# Nanobody design review: a glycosyltransferase-like target

The target was a glycosyltransferase subfamily 4-like N-terminal domain-containing protein from a marine sediment metagenome.

Target sequence: MRISFTGTSHRDLTKRQWGELLAYLTKHREEINRIHHGDCINADTQFHALVEHLGMRHLVVLHPPRSSKKRAFCSAPISAAPAPYLKRNRKLATICDVLLAAPAQEREIQRSGTWATIRYARALGRPVKIFIP

Starting nanobody, numbered sequentially rather than by an antibody scheme: DVQLVESGGGLVQPGGSLRLSCAASESISSSNFKAWYRQGPGEQRELVAVIPSTDFTLYADSVKGRFTISRDNAKNMVYLLMSNLRPEDTAVYYCNRFYRPPWGQGTQVTVSS

Co-folded model of the target and the binder:
Amino acid sequence: MRISFTGTSHRDLTKRQWGELLAYLTKHREEINRIHHGDCINADTQFHALVEHLGMRHLVVLHPPRSSKKRAFCSAPISAAPAPYLKRNRKLATICDVLLAAPAQEREIQRSGTWATIRYARALGRPVKIFIP
Amino acid sequence: DVQLVESGGGLVQPGGSLRLSCAASESISSSNFKAWYRQGPGEQRELVAVIPSTDFTLYADSVKGRFTISRDNAKNMVYLLMSNLRPEDTAVYYCNRFYRPPWGQGTQVTVSS
């Protein structure tokens, strides 16, 4: 099972989001064979720390932003070339079997990168697991 | 830009303890994660411990039960208490804001009889 993760670059994951993501990764550990995320500050790096804690770093593919101020530079075996925001979001939604999403707000909002990625994945018929704050 | 300075390393015998300190050059926001990493000879830098703004801590399996990460927001300090040290814990230890360059010089921990 290939997973992608999307979350906000504007704040830390909540304790609820953090704990539920850890539980999900632990439960599905043996099914997961690839992990994609955006290599952005905040949520992506915090998700990456869960992946490292579980010994799953070898499964990671990074999809970094062009902006070095937003980029976390996580340690992973594979990193795609930096790309624009919309291209990265579409790629994350396309390449997975399941999208994991940790939005900053429980309600869907128009100008959220996380919610935009959720909308792309749903349009493609990808299962989405939302981790509400 | 925040500078993070590591200290407290040294030479210690197996089974010993050390406390590493991480001092910030400016106020540490509670919204920013802090982490300890280490890099042994010829190895890649690996995550050791994480303390996020929500007080939820994570540890690498290799240090779980032996190491404790903590912070003092009033002093802009993050700590790593290392107990029951083993030779394989020998490394340069780094404090960082989750893979954000630049990295500090680190503090050397050497566990040897």

All structures and effects on binding were predicted by computer, and none was measured.

## 1. F56R

The first swap replaced F56, in the binder's CDR2, with arginine. The starting design had no reliable placement on the target, so what F56 touched was unknown. Carrying F56R, the binder was predicted to bind worse than this parent. The arginine could not be placed either, though trading a hydrophobic ring for a charged side chain may have removed useful nonpolar surface.

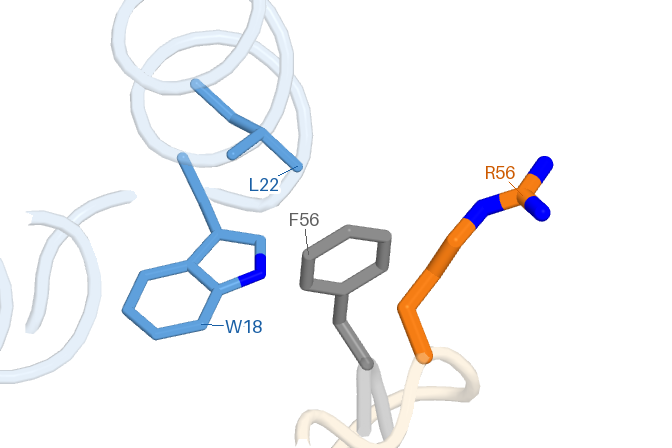
F56R beside target W18 and L22, with the old side chain in gray, the new one in orange and target residues in blue. Throughout, dashed lines are the polar contacts of just the one model drawn; the text goes by what most predictions agree on, which may be fewer bonds.

## 2. L58R

Arginine next replaced L58, another hydrophobic CDR2 residue whose partners were unresolved. The L58R variant, modelled in complex with the target, was seemingly a weaker binder than the parent. Its position remained uncertain, leaving only the tentative inference that a long, charged side chain suited this spot less than a compact, nonpolar one.

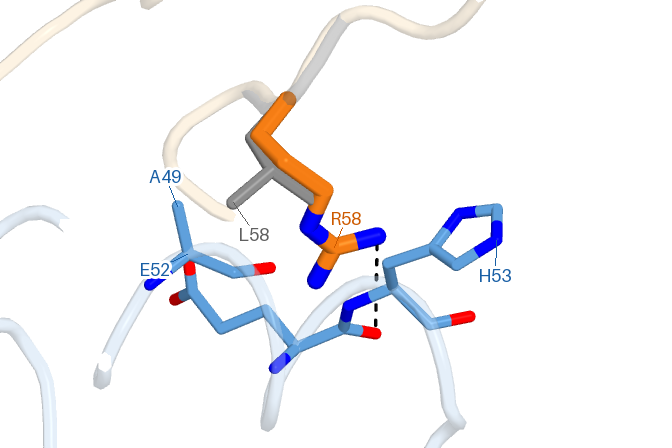
L58R with target A49, E52 and H53, the parent laid onto the new pose.

## 3. F56L

Binder F56, still without assignable contacts, was changed to leucine. The F56L variant was predicted to engage the target about as strongly as the parent did, and was not kept. No dependable contacts emerged. Set beside F56R, the result suggested that hydrophobic character mattered more here than an aromatic ring.

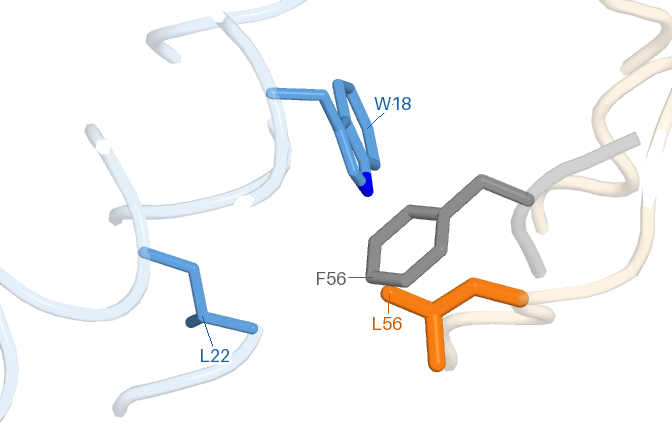
F56L with target W18 and L22.

## 4. Y99K

In the binder's CDR3, lysine replaced Y99, whose contacts were likewise undefined. With Y99K, the binder was expected to bind worse than the parent. The complex was too uncertain to show why, but a flexible amine would be a poor substitute if tyrosine's flat ring or hydroxyl was in use.

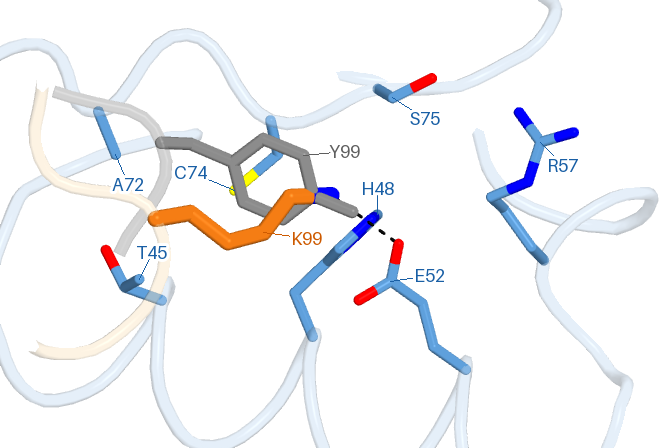
Y99K with target T45, H48, E52, R57, A72, C74 and S75.

## 5. Y99E

The same tyrosine, with no known partners, was swapped for glutamate. Modelled with the target, the Y99E variant appeared to be a weaker binder than the parent. It also failed to settle into a trustworthy orientation. Since both charges had fared badly, losing tyrosine seemed a likelier cause than the sign of the charge.

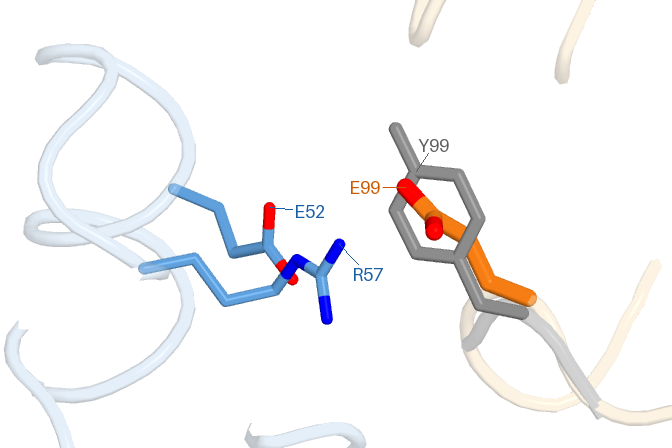
Y99E with target E52 and R57, the parent laid onto the new pose.

## 6. F98L

Leucine replaced the neighbouring CDR3 residue, F98, whose contacts were also unknown. The F98L variant was computed to engage the target more strongly than the parent did, and became the new parent.

The binder now had a credible placement, with L98 resting against Q46 and A49 on a target helix. A smaller side chain may have fitted this helix face more easily than the rigid phenyl ring, although there was no reliable earlier structure to compare.

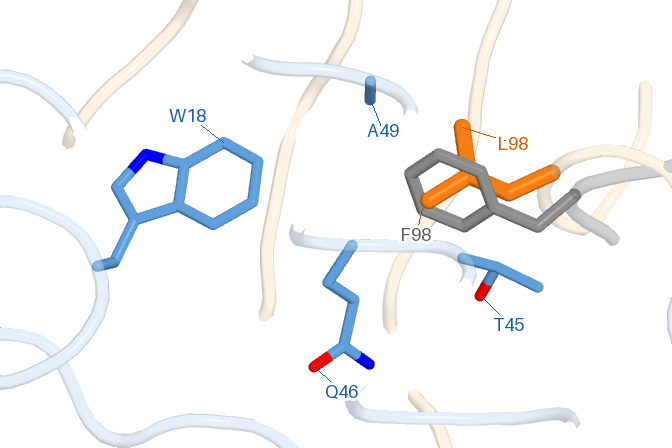
F98L with target W18, T45, Q46 and A49.

## 7. P101R

On the F98L parent, arginine replaced CDR3 residue P101, which lay against target F73. Carrying P101R, the binder was predicted to bind far better than the parent, and the swap was carried forward.

R101 kept the contact with F73 and added a hydrogen bond to the backbone of target S68. Nearby, binder Y99 gained contact with target A72, and binder R100 formed a hydrogen bond to target N42. Arginine's long stem can lie along an aromatic ring while its tip donates to a carbonyl. Removing proline's backbone restraint may also have helped the whole loop settle.

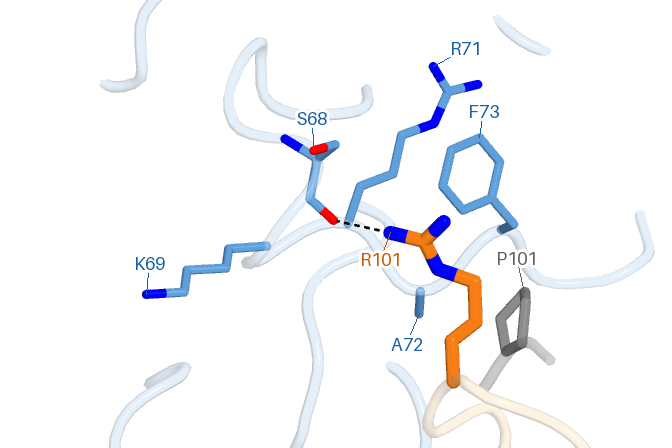
P101R with target S68, K69, R71, A72 and F73.

## 8. L58I

With F98L+P101R as the parent, isoleucine replaced binder L58, which touched target W18 and H53. The L58I variant, modelled in complex, was seemingly no different as a binder and was set aside. I58 met the same residues. Given the earlier loss with arginine, these target rings appeared to favor a hydrophobic neighbour, with little preference about its branching.

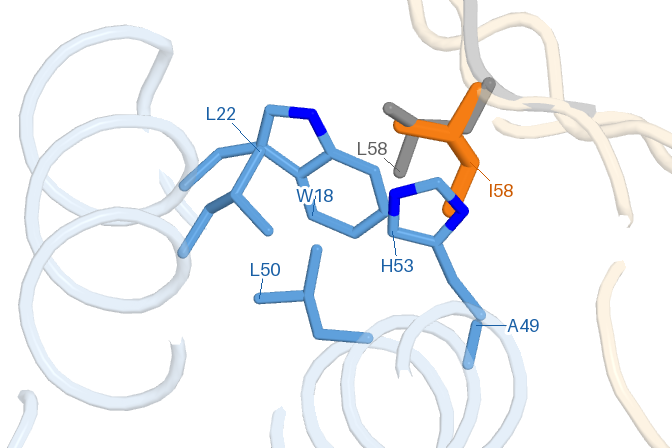
L58I with target W18, L22, A49, L50 and H53.

## 9. Y99I

Binder Y99 was changed to isoleucine. In the parent it nestled among target H48, E52, A72, C74 and S75, hydrogen bonding to E52 and the S75 backbone. The Y99I variant was predicted to engage the target far less strongly than the parent did.

I99 sat elsewhere, against target I41, with a hydrogen bond between its backbone and that of target N42. Binder L98 lost its backbone bond to target T45 and its contact with Q46, and binder R100 lost its bond to target N42. New contacts from framework Y37, Q44 and L47 to target E52, R57 and H53, respectively, did not compensate. The short, branched residue apparently could not hold CDR3 in place.

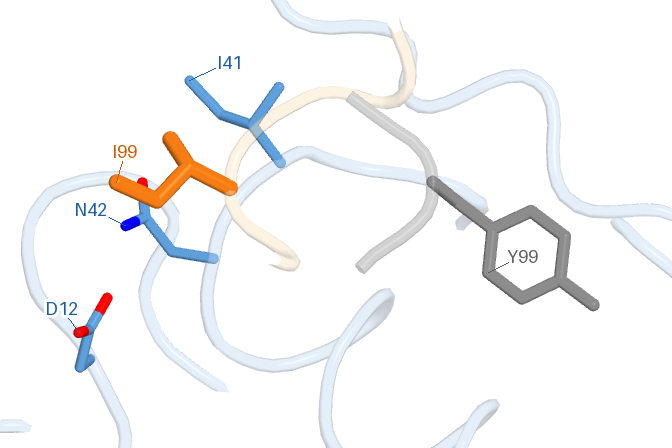
Y99I with target D12, I41 and N42, the parent laid onto the new pose.

## 10. Y99F

Phenylalanine removed only the hydroxyl from binder Y99, the residue bonded to target E52 and S75. Carrying Y99F, the binder was computed to bind far worse than the parent.

The ring still met target H48, E52 and C74, but its hydrogen bonds and its contacts with A72 and S75 were gone. The bonds from binder L98 to target T45 and binder R101 to target S68 also disappeared. An aromatic ring alone was evidently insufficient, and the hydroxyl probably helped align the surrounding loop.

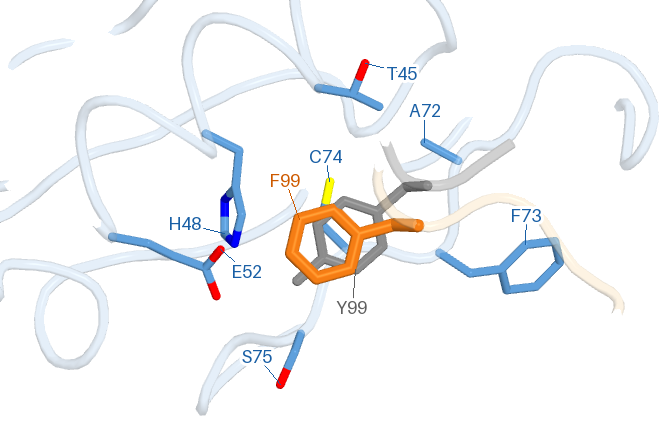
Y99F with target T45, H48, E52, A72, F73, C74 and S75.

## 11. S30L

In CDR1, leucine replaced S30, which only grazed target D12. Modelled with the target, the S30L variant seemed to bind much like the parent and was not adopted. L30 made equally marginal contact with D12, suggesting that the position was too peripheral for extra hydrophobic surface to help. Binder Y99 lost its bond to the target S75 backbone without evident cost.

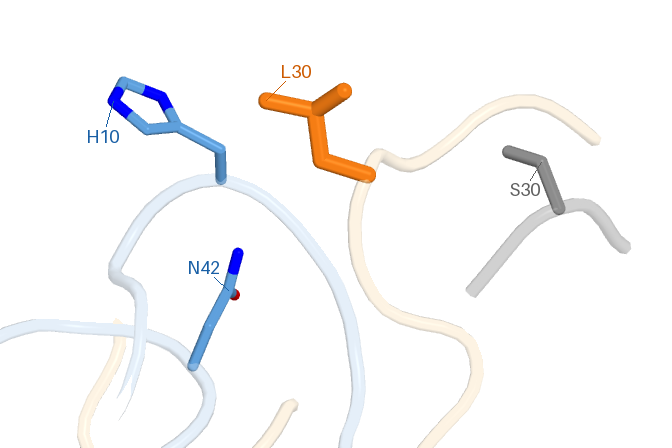
S30L with target H10 and N42, the parent laid onto the new pose.

## 12. V50Y

Tyrosine replaced V50, a CDR2 residue lying against target W18. The V50Y variant was expected to engage the target far less strongly than the parent did.

Y50 kept W18 and also reached target A49. However, the backbone hydrogen bonds from binder Y59 to target H53 and binder L98 to target T45 were lost, as was the bond from binder Y99 to target S75. The large ring probably wedged the surfaces apart, sacrificing close backbone approaches for a local contact.

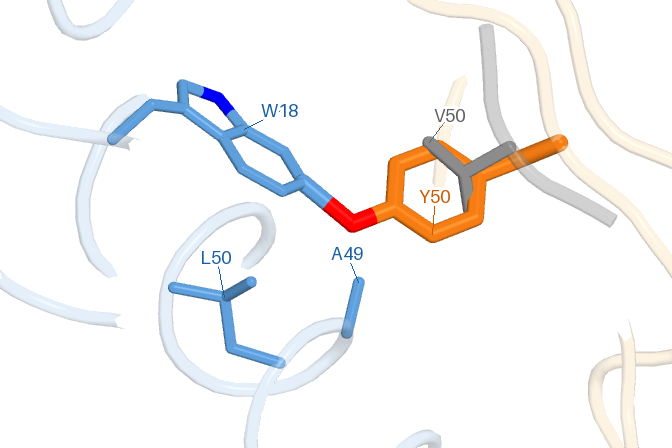
V50Y with target W18, A49 and L50.

## 13. L98T

Threonine replaced binder L98, which contacted target T45, Q46 and A49 and bonded to T45 through its backbone. With L98T, the binder was predicted to bind like the parent, so leucine stayed.

T98 retained the backbone bond and exchanged leucine's packing for a further hydrogen bond to T45, while binder L58 gained contact with target L22. The polar interaction may have offset the lost packing. Both residues are smaller than the original phenylalanine, suggesting that size counted for more than hydrophobicity here.

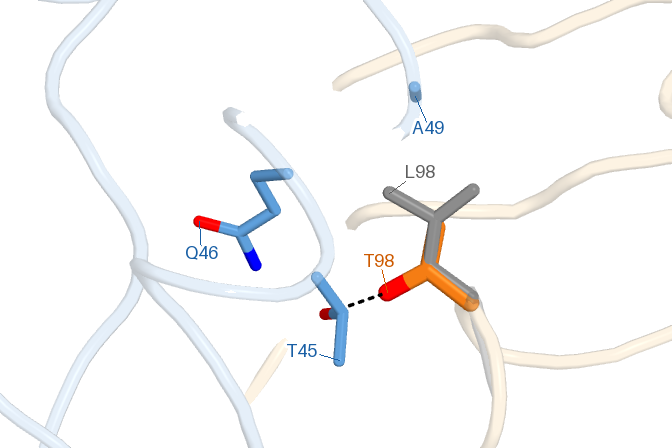
L98T with target T45, Q46 and A49.

## 14. F33Y

This swap added a hydroxyl to CDR1 residue F33, which touched target D12, W18 and Q46. The F33Y variant, modelled in complex, was seemingly a weaker binder than the parent.

Y33 kept D12 and Q46 but lost W18. Binder N32 also lost its backbone bond to target D12, and binder L98 its packing against target T45, although framework Q44 and R45 gained contacts with target S75. The hydroxyl found no hydrogen bond partner on the target and may have pushed the ring away from W18.

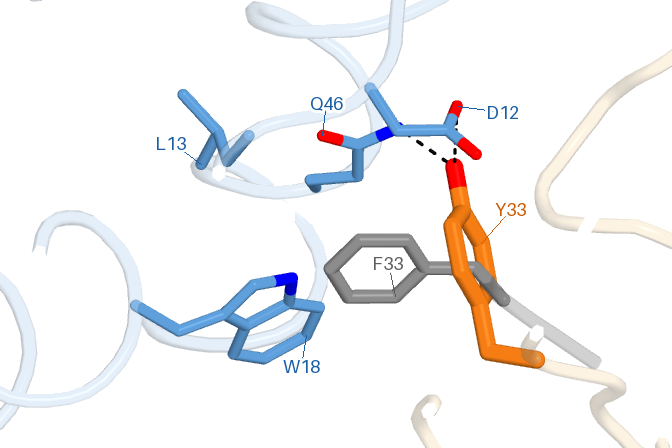
F33Y with target D12, L13, W18 and Q46.

## 15. P52K

Lysine replaced CDR2 residue P52, which leaned on target W18. The P52K variant was computed to engage the target about as strongly as the parent did, and was not retained.

K52 gave up W18 for a hydrogen bond to the backbone of target L13. Binder Q44 gained a bond to target R57, while binder L98 lost its packing with target T45 and binder Y99 its bond to target S75. The position apparently had room for a longer side chain, with gains and losses roughly cancelling.

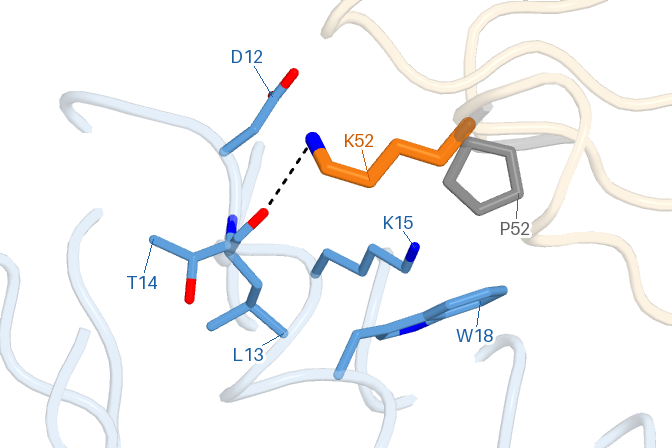
P52K with target D12, L13, T14, K15 and W18.

## 16. Y99L

Leucine replaced binder Y99, which spanned target H48 and E52 on the helix and A72, C74 and S75 on a nearby loop. Carrying Y99L, the binder was predicted to bind far worse than the parent.

L99 touched only target T45 and C74. Binder L98 lost both its backbone bond and its packing with T45, and binder L47 lost contact with target E52. As with isoleucine and phenylalanine, hydrophobic bulk seemed unable to replace a ring tipped with a hydrogen bonding group.

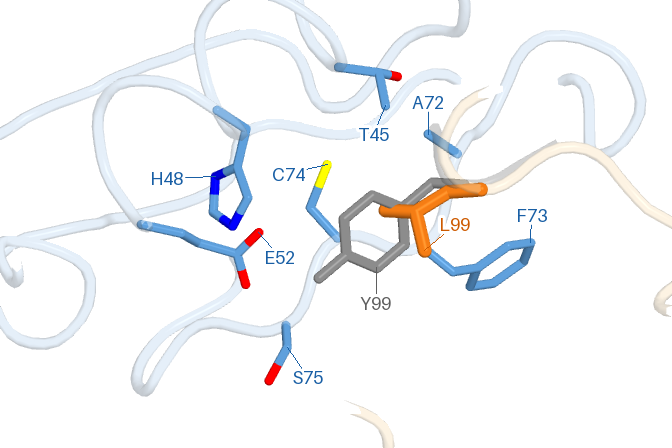
Y99L with target T45, H48, E52, A72, F73, C74 and S75.

## 17. F33V

Binder F33, in contact with target D12, W18 and Q46, was shortened to valine. In the modelled complex, the F33V variant appeared no different from the parent as a binder, and phenylalanine stayed.

V33 kept D12 and W18 but no longer reached Q46. Binder V50 lost contact with W18, and binder Y99 and R101 lost their bonds to target S75 and S68, respectively. The contacts did not explain why these losses were tolerated. Compared with F33Y, the result suggested that staying nonpolar and touching W18 mattered more than size.

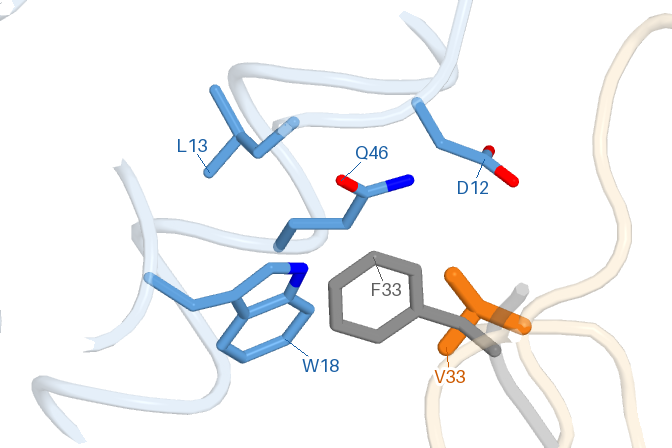
F33V with target D12, L13, W18 and Q46.

## 18. P52Q

Glutamine replaced binder P52, the proline resting against target W18. The P52Q variant was predicted to engage the target more strongly than the parent did, and the swap was kept.

Q52 preserved the W18 contact and also lay against target K15. Lysine at this position had left W18 and brought no net gain. Glutamine may therefore have helped by extending the contact surface without abandoning the tryptophan or putting another positive charge near K15.

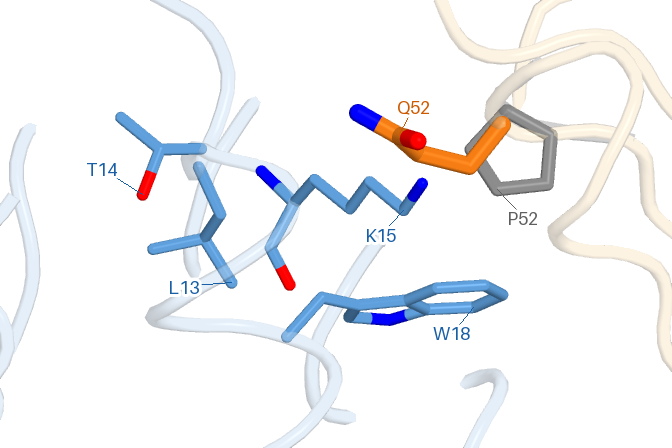
P52Q with target L13, T14, K15 and W18.

## The resulting design and what the predictions favored

The best design was P52Q+F98L+P101R. It was predicted to bind far better than the starting nanobody, with a confidently modelled interface.

Final sequence: DVQLVESGGGLVQPGGSLRLSCAASESISSSNFKAWYRQGPGEQRELVAVIQSTDFTLYADSVKGRFTISRDNAKNMVYLLMSNLRPEDTAVYYCNRLYRRPWGQGTQVTVSS

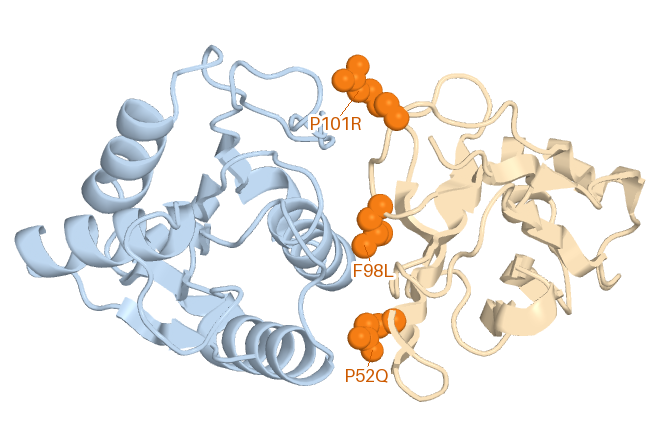
The whole final complex, with the target in pale blue, the binder in pale orange and the side chains changed by P52Q+F98L+P101R as orange spheres.

Above all, the predictions favored tyrosine at binder position 99, bridging the target's helix and its A72 to S75 loop and hydrogen bonding to target E52. Its bond to target S75 seemed dispensable and was absent from the final design. Position 98 suited a modest side chain, leucine or threonine, with its backbone bonded to target T45. That bond vanished in every variant with a large predicted loss, though never alone. Position 101 strongly favored arginine over proline beside target F73 and S68, while binder R100 engaged target I41 and N42.

A second patch centred on target W18, surrounded by binder F33, V50, Q52, F56 and L58. Here the predictions favored nonpolar residues at 33, 56 and 58, a small one at 50, and glutamine at 52. Around these patches, binder D55 formed a salt bridge with target K15, binder Q44 bonded to target R57, and the backbones of binder N32 and Y59 bonded to target D12 and H53, although no swap tested those positions.

The changes to avoid, on these predictions, were any of the tested replacements for binder Y99, arginine at 56 or 58, an added hydroxyl on F33, and bulky rings at 50 or 98.